Researcher: The target is a barrier-to-autointegration factor-like protein from Protostomia, and the binder is an antibody Fv.

Target sequence: MSRISKKCSIFLAEPMGEKSVTELSGIGPTLGERLTEAGFDKAYHVLGQFLILKKDEVLFIHWMRELCSASSKQASDCYDCLNDWCEEFL

Starting Fv: VH: QVQLQQSGAELMKPGASVKISCKATGYTFTDYLMEWVKQRPGHGLEWIGEIDPGSGKTNYNEKFKGKATFTADTSSNTAYMQLSSLTSEDSAVYYCARVPKSPSRDPRYWGQGTSVTVSS VL: DIKMTQSPSSMYASLGERVTITCKASQDILGYVSWFQQKPGKSPKTLIYRRRHLMDGVPSRFSGSGSGQDYSLTISSLEYEDMGIYYCLQIFRSPLTFGSGTKLEIK

Where does the antibody sit?

Modeller: On the target's N-terminal loop, Met1 to Ile4, the helix that follows, and an acidic helical surface comprising Glu57, Asp80, Asp84, Glu87 and Glu88. HC and LC mark the antibody's heavy and light chains, each numbered sequentially; residues with neither label are the target's. All structures and binding outcomes here are computed predictions, not assay measurements. Each step edits the best design so far, the parent.

Researcher: The first step changes HC Ser102 to Val and HC Arg105 to His in CDR-H3, and LC Leu30 to Lys in CDR-L1. What happens?

Modeller: The result is a far poorer predicted binder, with no reliable pose. In the parent, HC Ser102 hydrogen-bonds to Asp80, HC Arg105 forms salt bridges with Glu57 and Asp80, and LC Leu30 rests against Ser9. Valine lacks the hydroxyl and histidine is mostly neutral, so the acidic surface probably loses partners.

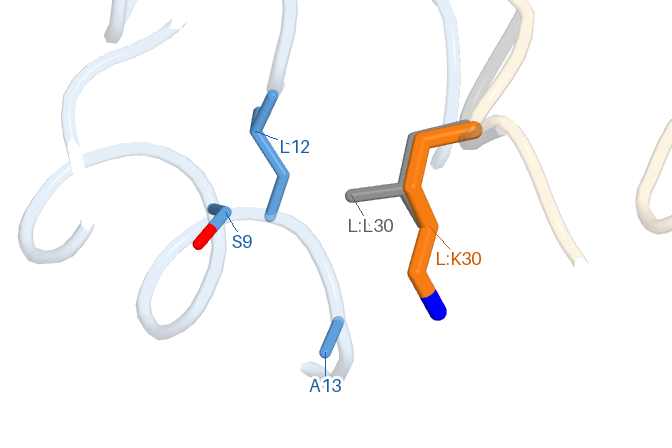
LC Leu30 to Lys, overlaid on the parent's pose, with the old side chain gray, the new one orange, and target Ser9, Leu12 and Ala13 blue. Here and below, any dashes link polar atoms that lie close in one sampled model; the text follows the consensus of the predictions, so the two can differ.

Researcher: What about HC Ser102 to Asp, with LC Ile91 to Pro in CDR-L3?

Modeller: That is a much poorer predicted binder, and its placement is uncertain. Aspartate would put a negative charge where serine bonds to Asp80. LC Ile91 only grazes Arg3, but proline could distort its loop.

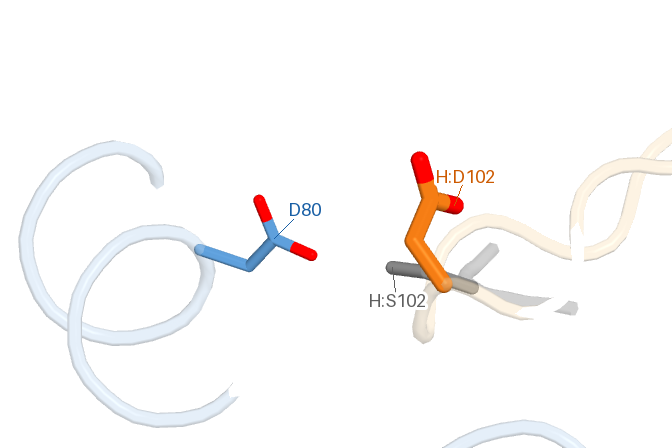
HC Ser102 to Asp beside target Asp80, overlaid on the parent's pose.

Researcher: And HC Val99 to Ala in CDR-H3, with LC Phe92 to Ile in CDR-L3?

Modeller: They make a far poorer predicted binder that cannot be placed confidently. LC Phe92 lies against Ile4 and Ser9, a surface that branched isoleucine may cover less well. HC Val99 has no consistent target contact, so any effect there is presumably indirect.

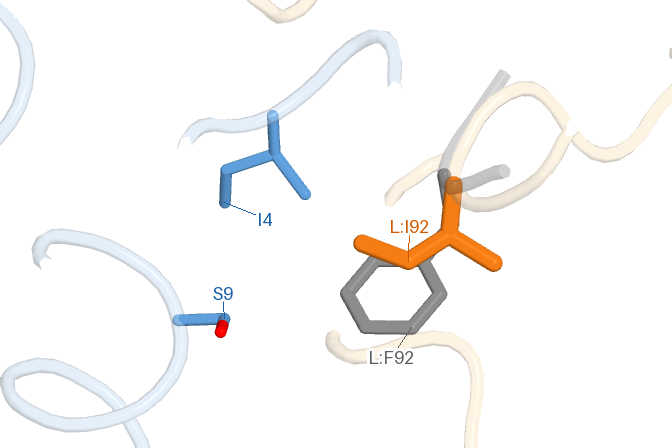
LC Phe92 to Ile near target Ile4 and Ser9, overlaid on the parent's pose.

Researcher: Next come LC Arg52 to Lys in CDR-L2, and LC Ile91 to Phe and LC Leu96 to Thr in CDR-L3.

Modeller: Again a far poorer predicted binder, without a dependable pose. The parent's LC Arg52 leans on Glu87, while LC Leu96 and, faintly, LC Ile91 touch Arg3. A bulky ring and a small polar residue might reshape the space around Arg3.

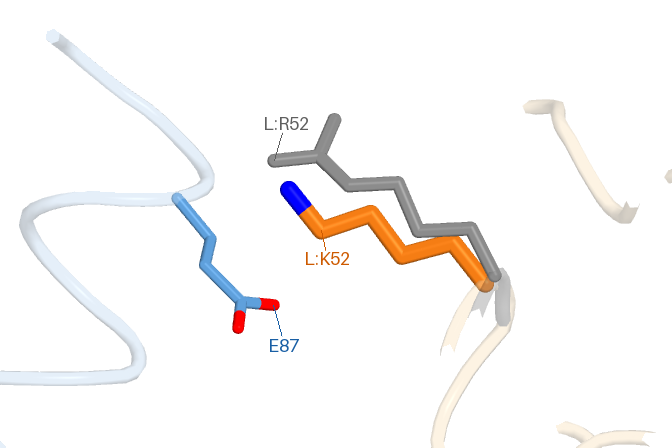
LC Arg52 to Lys beside target Glu87, overlaid on the parent's pose.

Researcher: How about LC Tyr32 to Phe in CDR-L1, LC Arg52 to Lys and LC Phe92 to Leu?

Modeller: This is a much poorer predicted binder. LC Phe32 touches Ile4, Leu12 and Asp84 but lacks tyrosine's hydrogen bond to Asp84. LC Leu92 keeps Ile4 and trades Ser9 for a backbone hydrogen bond to Ser2. Packing also disappears between HC Ser104 and Asp80 and between LC Arg50 and Asp84, while LC Leu30 shifts from Ser9 to Leu12. A new salt bridge from LC Lys52 to Glu87 apparently cannot compensate.

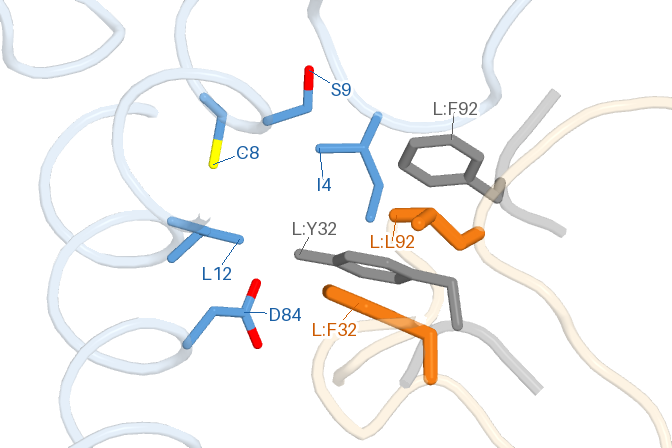
LC Tyr32 to Phe and LC Phe92 to Leu among target Ile4, Cys8, Ser9, Leu12 and Asp84.

Researcher: What of HC Pro103 to Asp in CDR-H3, LC Tyr32 to Thr, and LC Arg50 to Gln in CDR-L2?

Modeller: Together they give a far poorer predicted binder with an unresolved pose. HC Pro103 normally nestles against Arg3 and Ile4, and LC Arg50 pairs with Asp84 and Glu88. Glutamine removes that charge, threonine probably lacks tyrosine's reach, and aspartate may be repelled by the nearby acids.

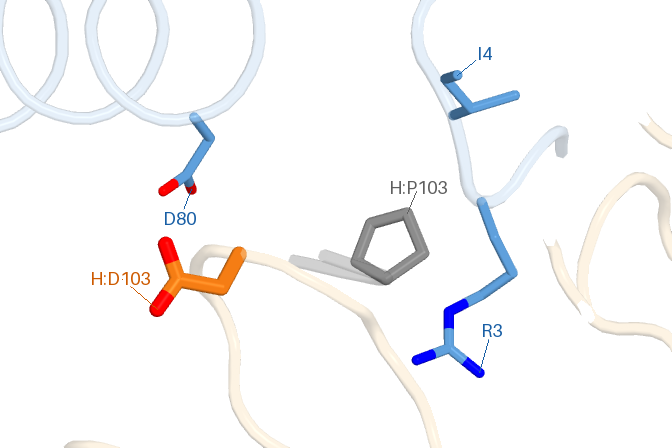
HC Pro103 to Asp near target Arg3, Ile4 and Asp80, overlaid on the parent's pose.

Researcher: Then LC Arg50 to Thr, LC Arg52 to Asn and, in CDR-L3, LC Ser94 to Leu?

Modeller: A far poorer predicted binder results, with no trustworthy placement. Removing two positive charges facing Asp84, Glu87 and Glu88 plausibly weakens the attraction. LC Ser94 just brushes Met1, Ser2 and Arg3, which leucine might crowd.

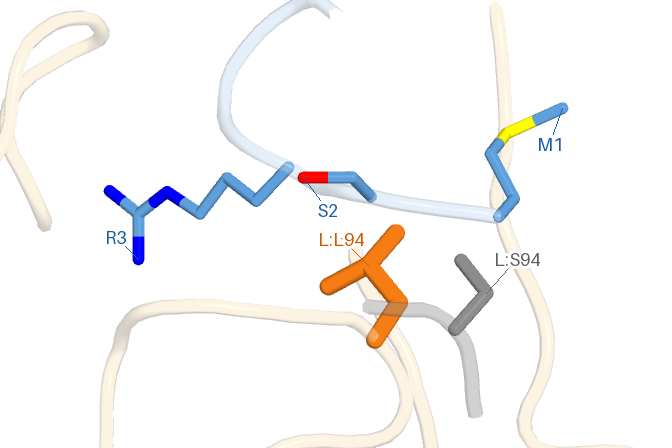
LC Ser94 to Leu near target Met1, Ser2 and Arg3.

Researcher: What follows from HC Lys57 to Glu in CDR-H2, HC Pro107 to Thr in CDR-H3, and LC Arg52 to Lys?

Modeller: This is a better predicted binder, and all three edits pass into the new parent. LC Lys52 leans on Glu87 as arginine does, and neither HC position steadily touches the target before or after. The contacts do not explain the gain.

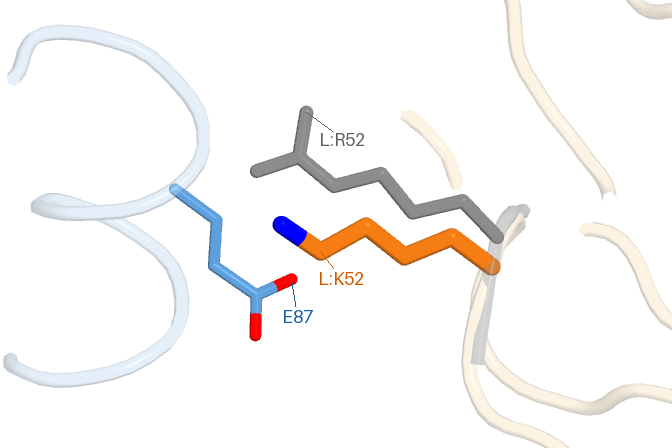
LC Arg52 to Lys beside target Glu87.

Researcher: On that parent, what about HC Pro100 to Glu in CDR-H3, with LC Phe92 to Leu?

Modeller: It is a poorer predicted binder. Either residue at HC position 100 only skims Arg3, although HC Asp106 gains a salt bridge to it. LC Leu92 again keeps Ile4, bonds through its backbone to Ser2 and loses Ser9. The cost could lie in the missing aromatic ring or in losing proline's rigidity.

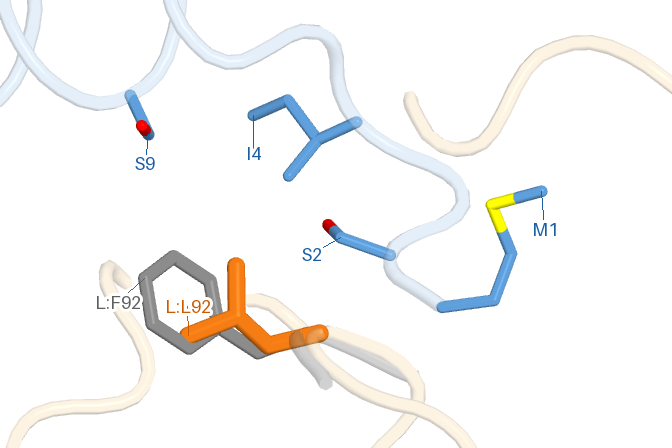
LC Phe92 to Leu near target Met1, Ser2, Ile4 and Ser9.

Researcher: And LC Tyr32 to Gly, with LC Arg50 to Lys and LC Arg51 to Met in CDR-L2?

Modeller: That combination is a far poorer predicted binder, its pose uncertain. In this parent both arginines form salt bridges with Glu87 and Glu88, and LC Arg50 also with Asp84. Lysine may bridge fewer acids, methionine is uncharged, and glycine removes the ring covering Ile4 and Leu12.

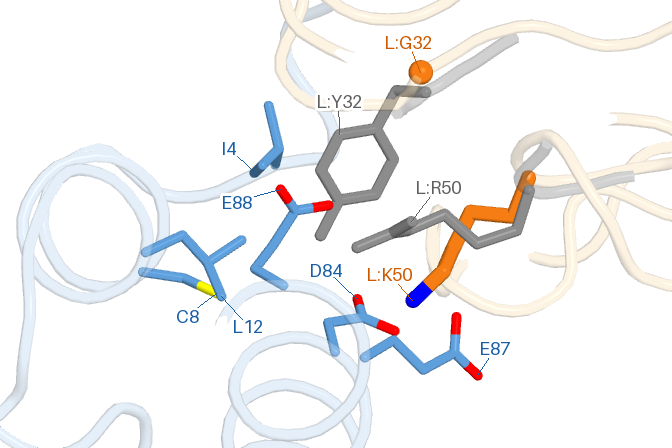
LC Arg50 to Lys and LC Tyr32 to Gly near target Ile4, Leu12, Asp84, Glu87 and Glu88, overlaid on the parent's pose.

Researcher: How do HC Leu33 to Ile in CDR-H1 and HC Ser102 to Asn fare?

Modeller: They yield a poorer predicted binder. Asparagine preserves the hydrogen bond to Asp80, but HC Ile33 loses leucine's faint touch on Arg3, and LC Phe92 comes away from Ile4. That lost hydrophobic contact may matter.

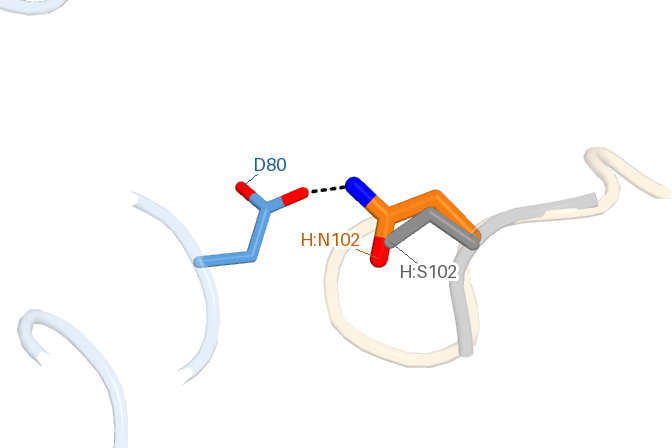
HC Ser102 to Asn beside target Asp80.

Researcher: What about HC Ser102 to His and LC Tyr32 to Ala?

Modeller: The pair makes a much poorer predicted binder, with no settled pose. Alanine offers neither tyrosine's broad packing surface nor its bond to Asp84, and histidine may be too bulky for serine's place by Asp80.

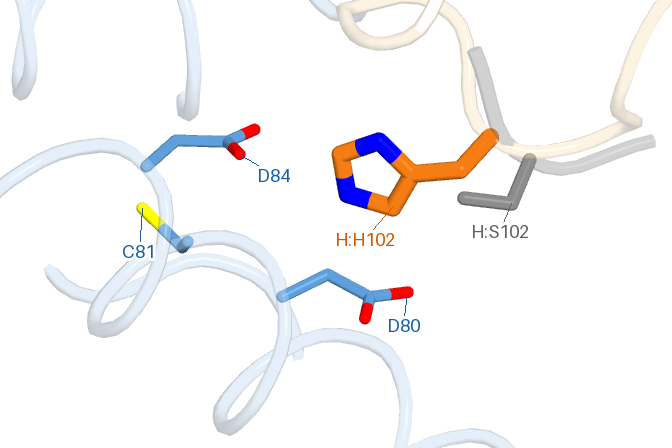
HC Ser102 to His near target Asp80, Cys81 and Asp84.

Researcher: Next is HC Glu50 to Thr in CDR-H2, with LC Ile91 to Gln.

Modeller: That is a poorer predicted binder. HC Glu50's salt bridge to Arg3 disappears, as does the one from HC Glu35. LC Gln91 grazes Arg3, where this parent's isoleucine has no steady contact, but that seems too little in exchange.

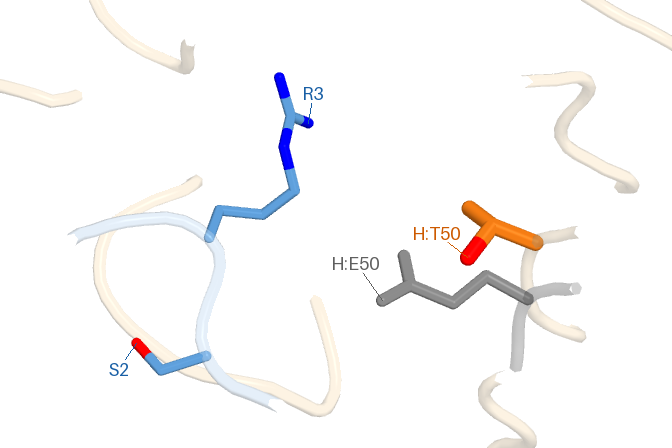
HC Glu50 to Thr near target Ser2 and Arg3.

Researcher: And LC Tyr32 to Leu, with LC Arg93 to Lys and LC Ser94 to Thr in CDR-L3?

Modeller: This gives a far poorer predicted binder that cannot be reliably positioned. In the parent, LC Arg93 only brushes Met1 and Ser9, and LC Ser94 sits against Met1. Leucine cannot replace tyrosine's hydrogen bond to Asp84, a plausible cost, though the other edits may contribute.

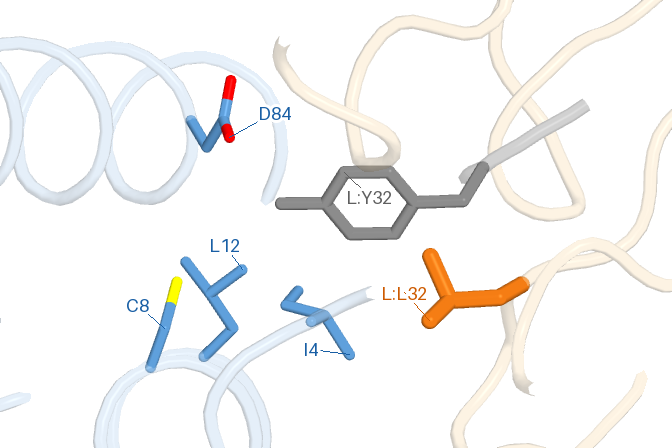
LC Tyr32 to Leu among target Ile4, Cys8, Leu12 and Asp84.

Researcher: What happens with HC Arg108 to Gly in CDR-H3 and LC Leu30 to Ala?

Modeller: The design is a far poorer predicted binder. Glycine removes a positive charge close to Arg3, which ought to relieve repulsion. Alanine retains leucine's faint contacts with Leu12 and Glu88 but not Ser9 or Ala13, and LC Lys52 stops leaning on Glu87. These small losses hardly explain the drop; glycine might loosen CDR-H3.

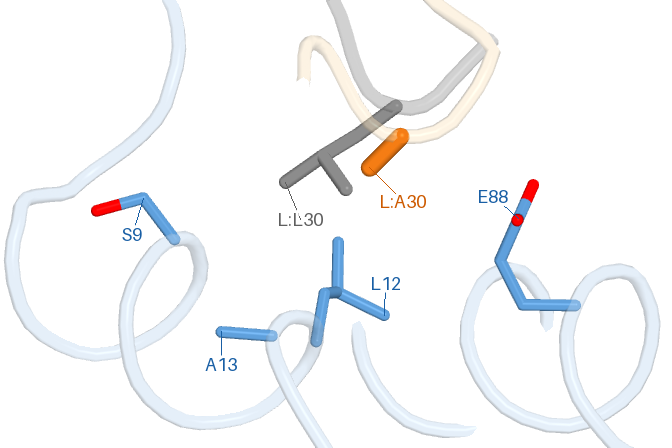
LC Leu30 to Ala near target Ser9, Leu12, Ala13 and Glu88.

Researcher: And LC Ile91 to Leu with LC Arg93 to Gly?

Modeller: That is a better predicted binder, and both edits are kept. LC Leu91 gains a backbone-to-backbone hydrogen bond with Ile4, while LC Gly93 skims Arg3 instead of Met1 and Ser9. The target's N-terminus appears to resettle: HC Leu33 now lies against Met1 and Ser2, and HC Glu35 hydrogen-bonds to Ser2. Arg3 loses its salt bridges to HC Glu35 and HC Glu50 but escapes the like charge of HC Arg108. Either edit could allow this by letting CDR-L3 adjust.

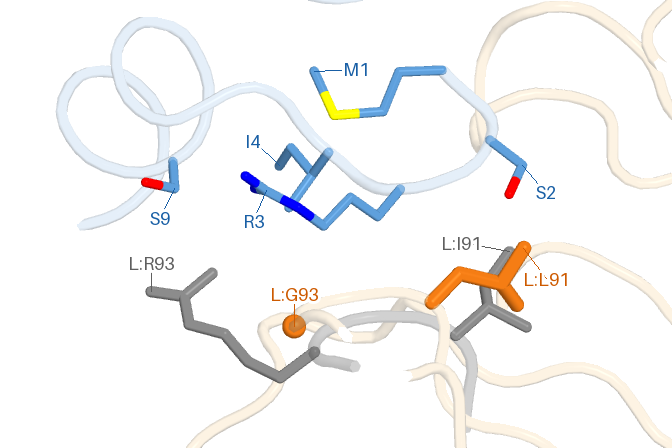
LC Ile91 to Leu and LC Arg93 to Gly near target Met1, Ser2, Arg3, Ile4 and Ser9.

Researcher: Which design is best overall?

Modeller: The one carrying HC Lys57 to Glu, HC Pro107 to Thr, LC Arg52 to Lys, LC Ile91 to Leu and LC Arg93 to Gly. It is a far better predicted binder than the start, with a confidently modelled interface.

Final Fv: VH: QVQLQQSGAELMKPGASVKISCKATGYTFTDYLMEWVKQRPGHGLEWIGEIDPGSGETNYNEKFKGKATFTADTSSNTAYMQLSSLTSEDSAVYYCARVPKSPSRDTRYWGQGTSVTVSS VL: DIKMTQSPSSMYASLGERVTITCKASQDILGYVSWFQQKPGKSPKTLIYRRKHLMDGVPSRFSGSGSGQDYSLTISSLEYEDMGIYYCLQLFGSPLTFGSGTKLEIK

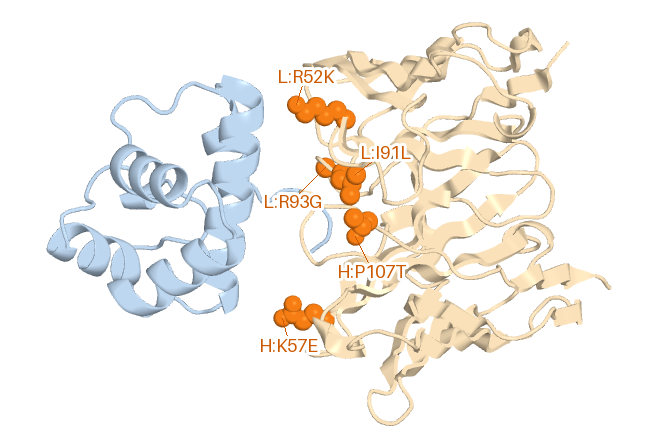
The whole final complex, with the target pale blue, the binder pale orange, and side chains that differ from the start as orange spheres.

Researcher: So what does this target want from a binder?

Modeller: Along the acidic surface, the predictions favor positive charges and hydrogen-bond donors: LC Arg50 at Asp84 and Glu88, LC Arg51 at Glu88, LC His53 at Glu87, HC Arg105 at target Glu57, and the small hydroxyls of HC Ser102 and HC Ser104 at Asp80 and Asp84. Around Ile4, Ser9 and Leu12, they favor nonpolar packing from HC Pro103, LC Leu30 and two aromatics, LC Phe92 and LC Tyr32, whose hydroxyl also reaches Asp84.

At the N-terminus, they favor LC Leu91 with LC Gly93, allowing a backbone bond to Ile4, while HC Leu33 covers Met1 and HC Glu35 and HC Glu50 bond to Ser2. Salt bridges to Arg3 appear dispensable when other contacts replace them.

The predictions argue against shrinking those aromatics, neutralizing the arginines facing the acids, or adding acids at HC positions 102 and 103. Since every step combines edits, each single-position preference remains an inference.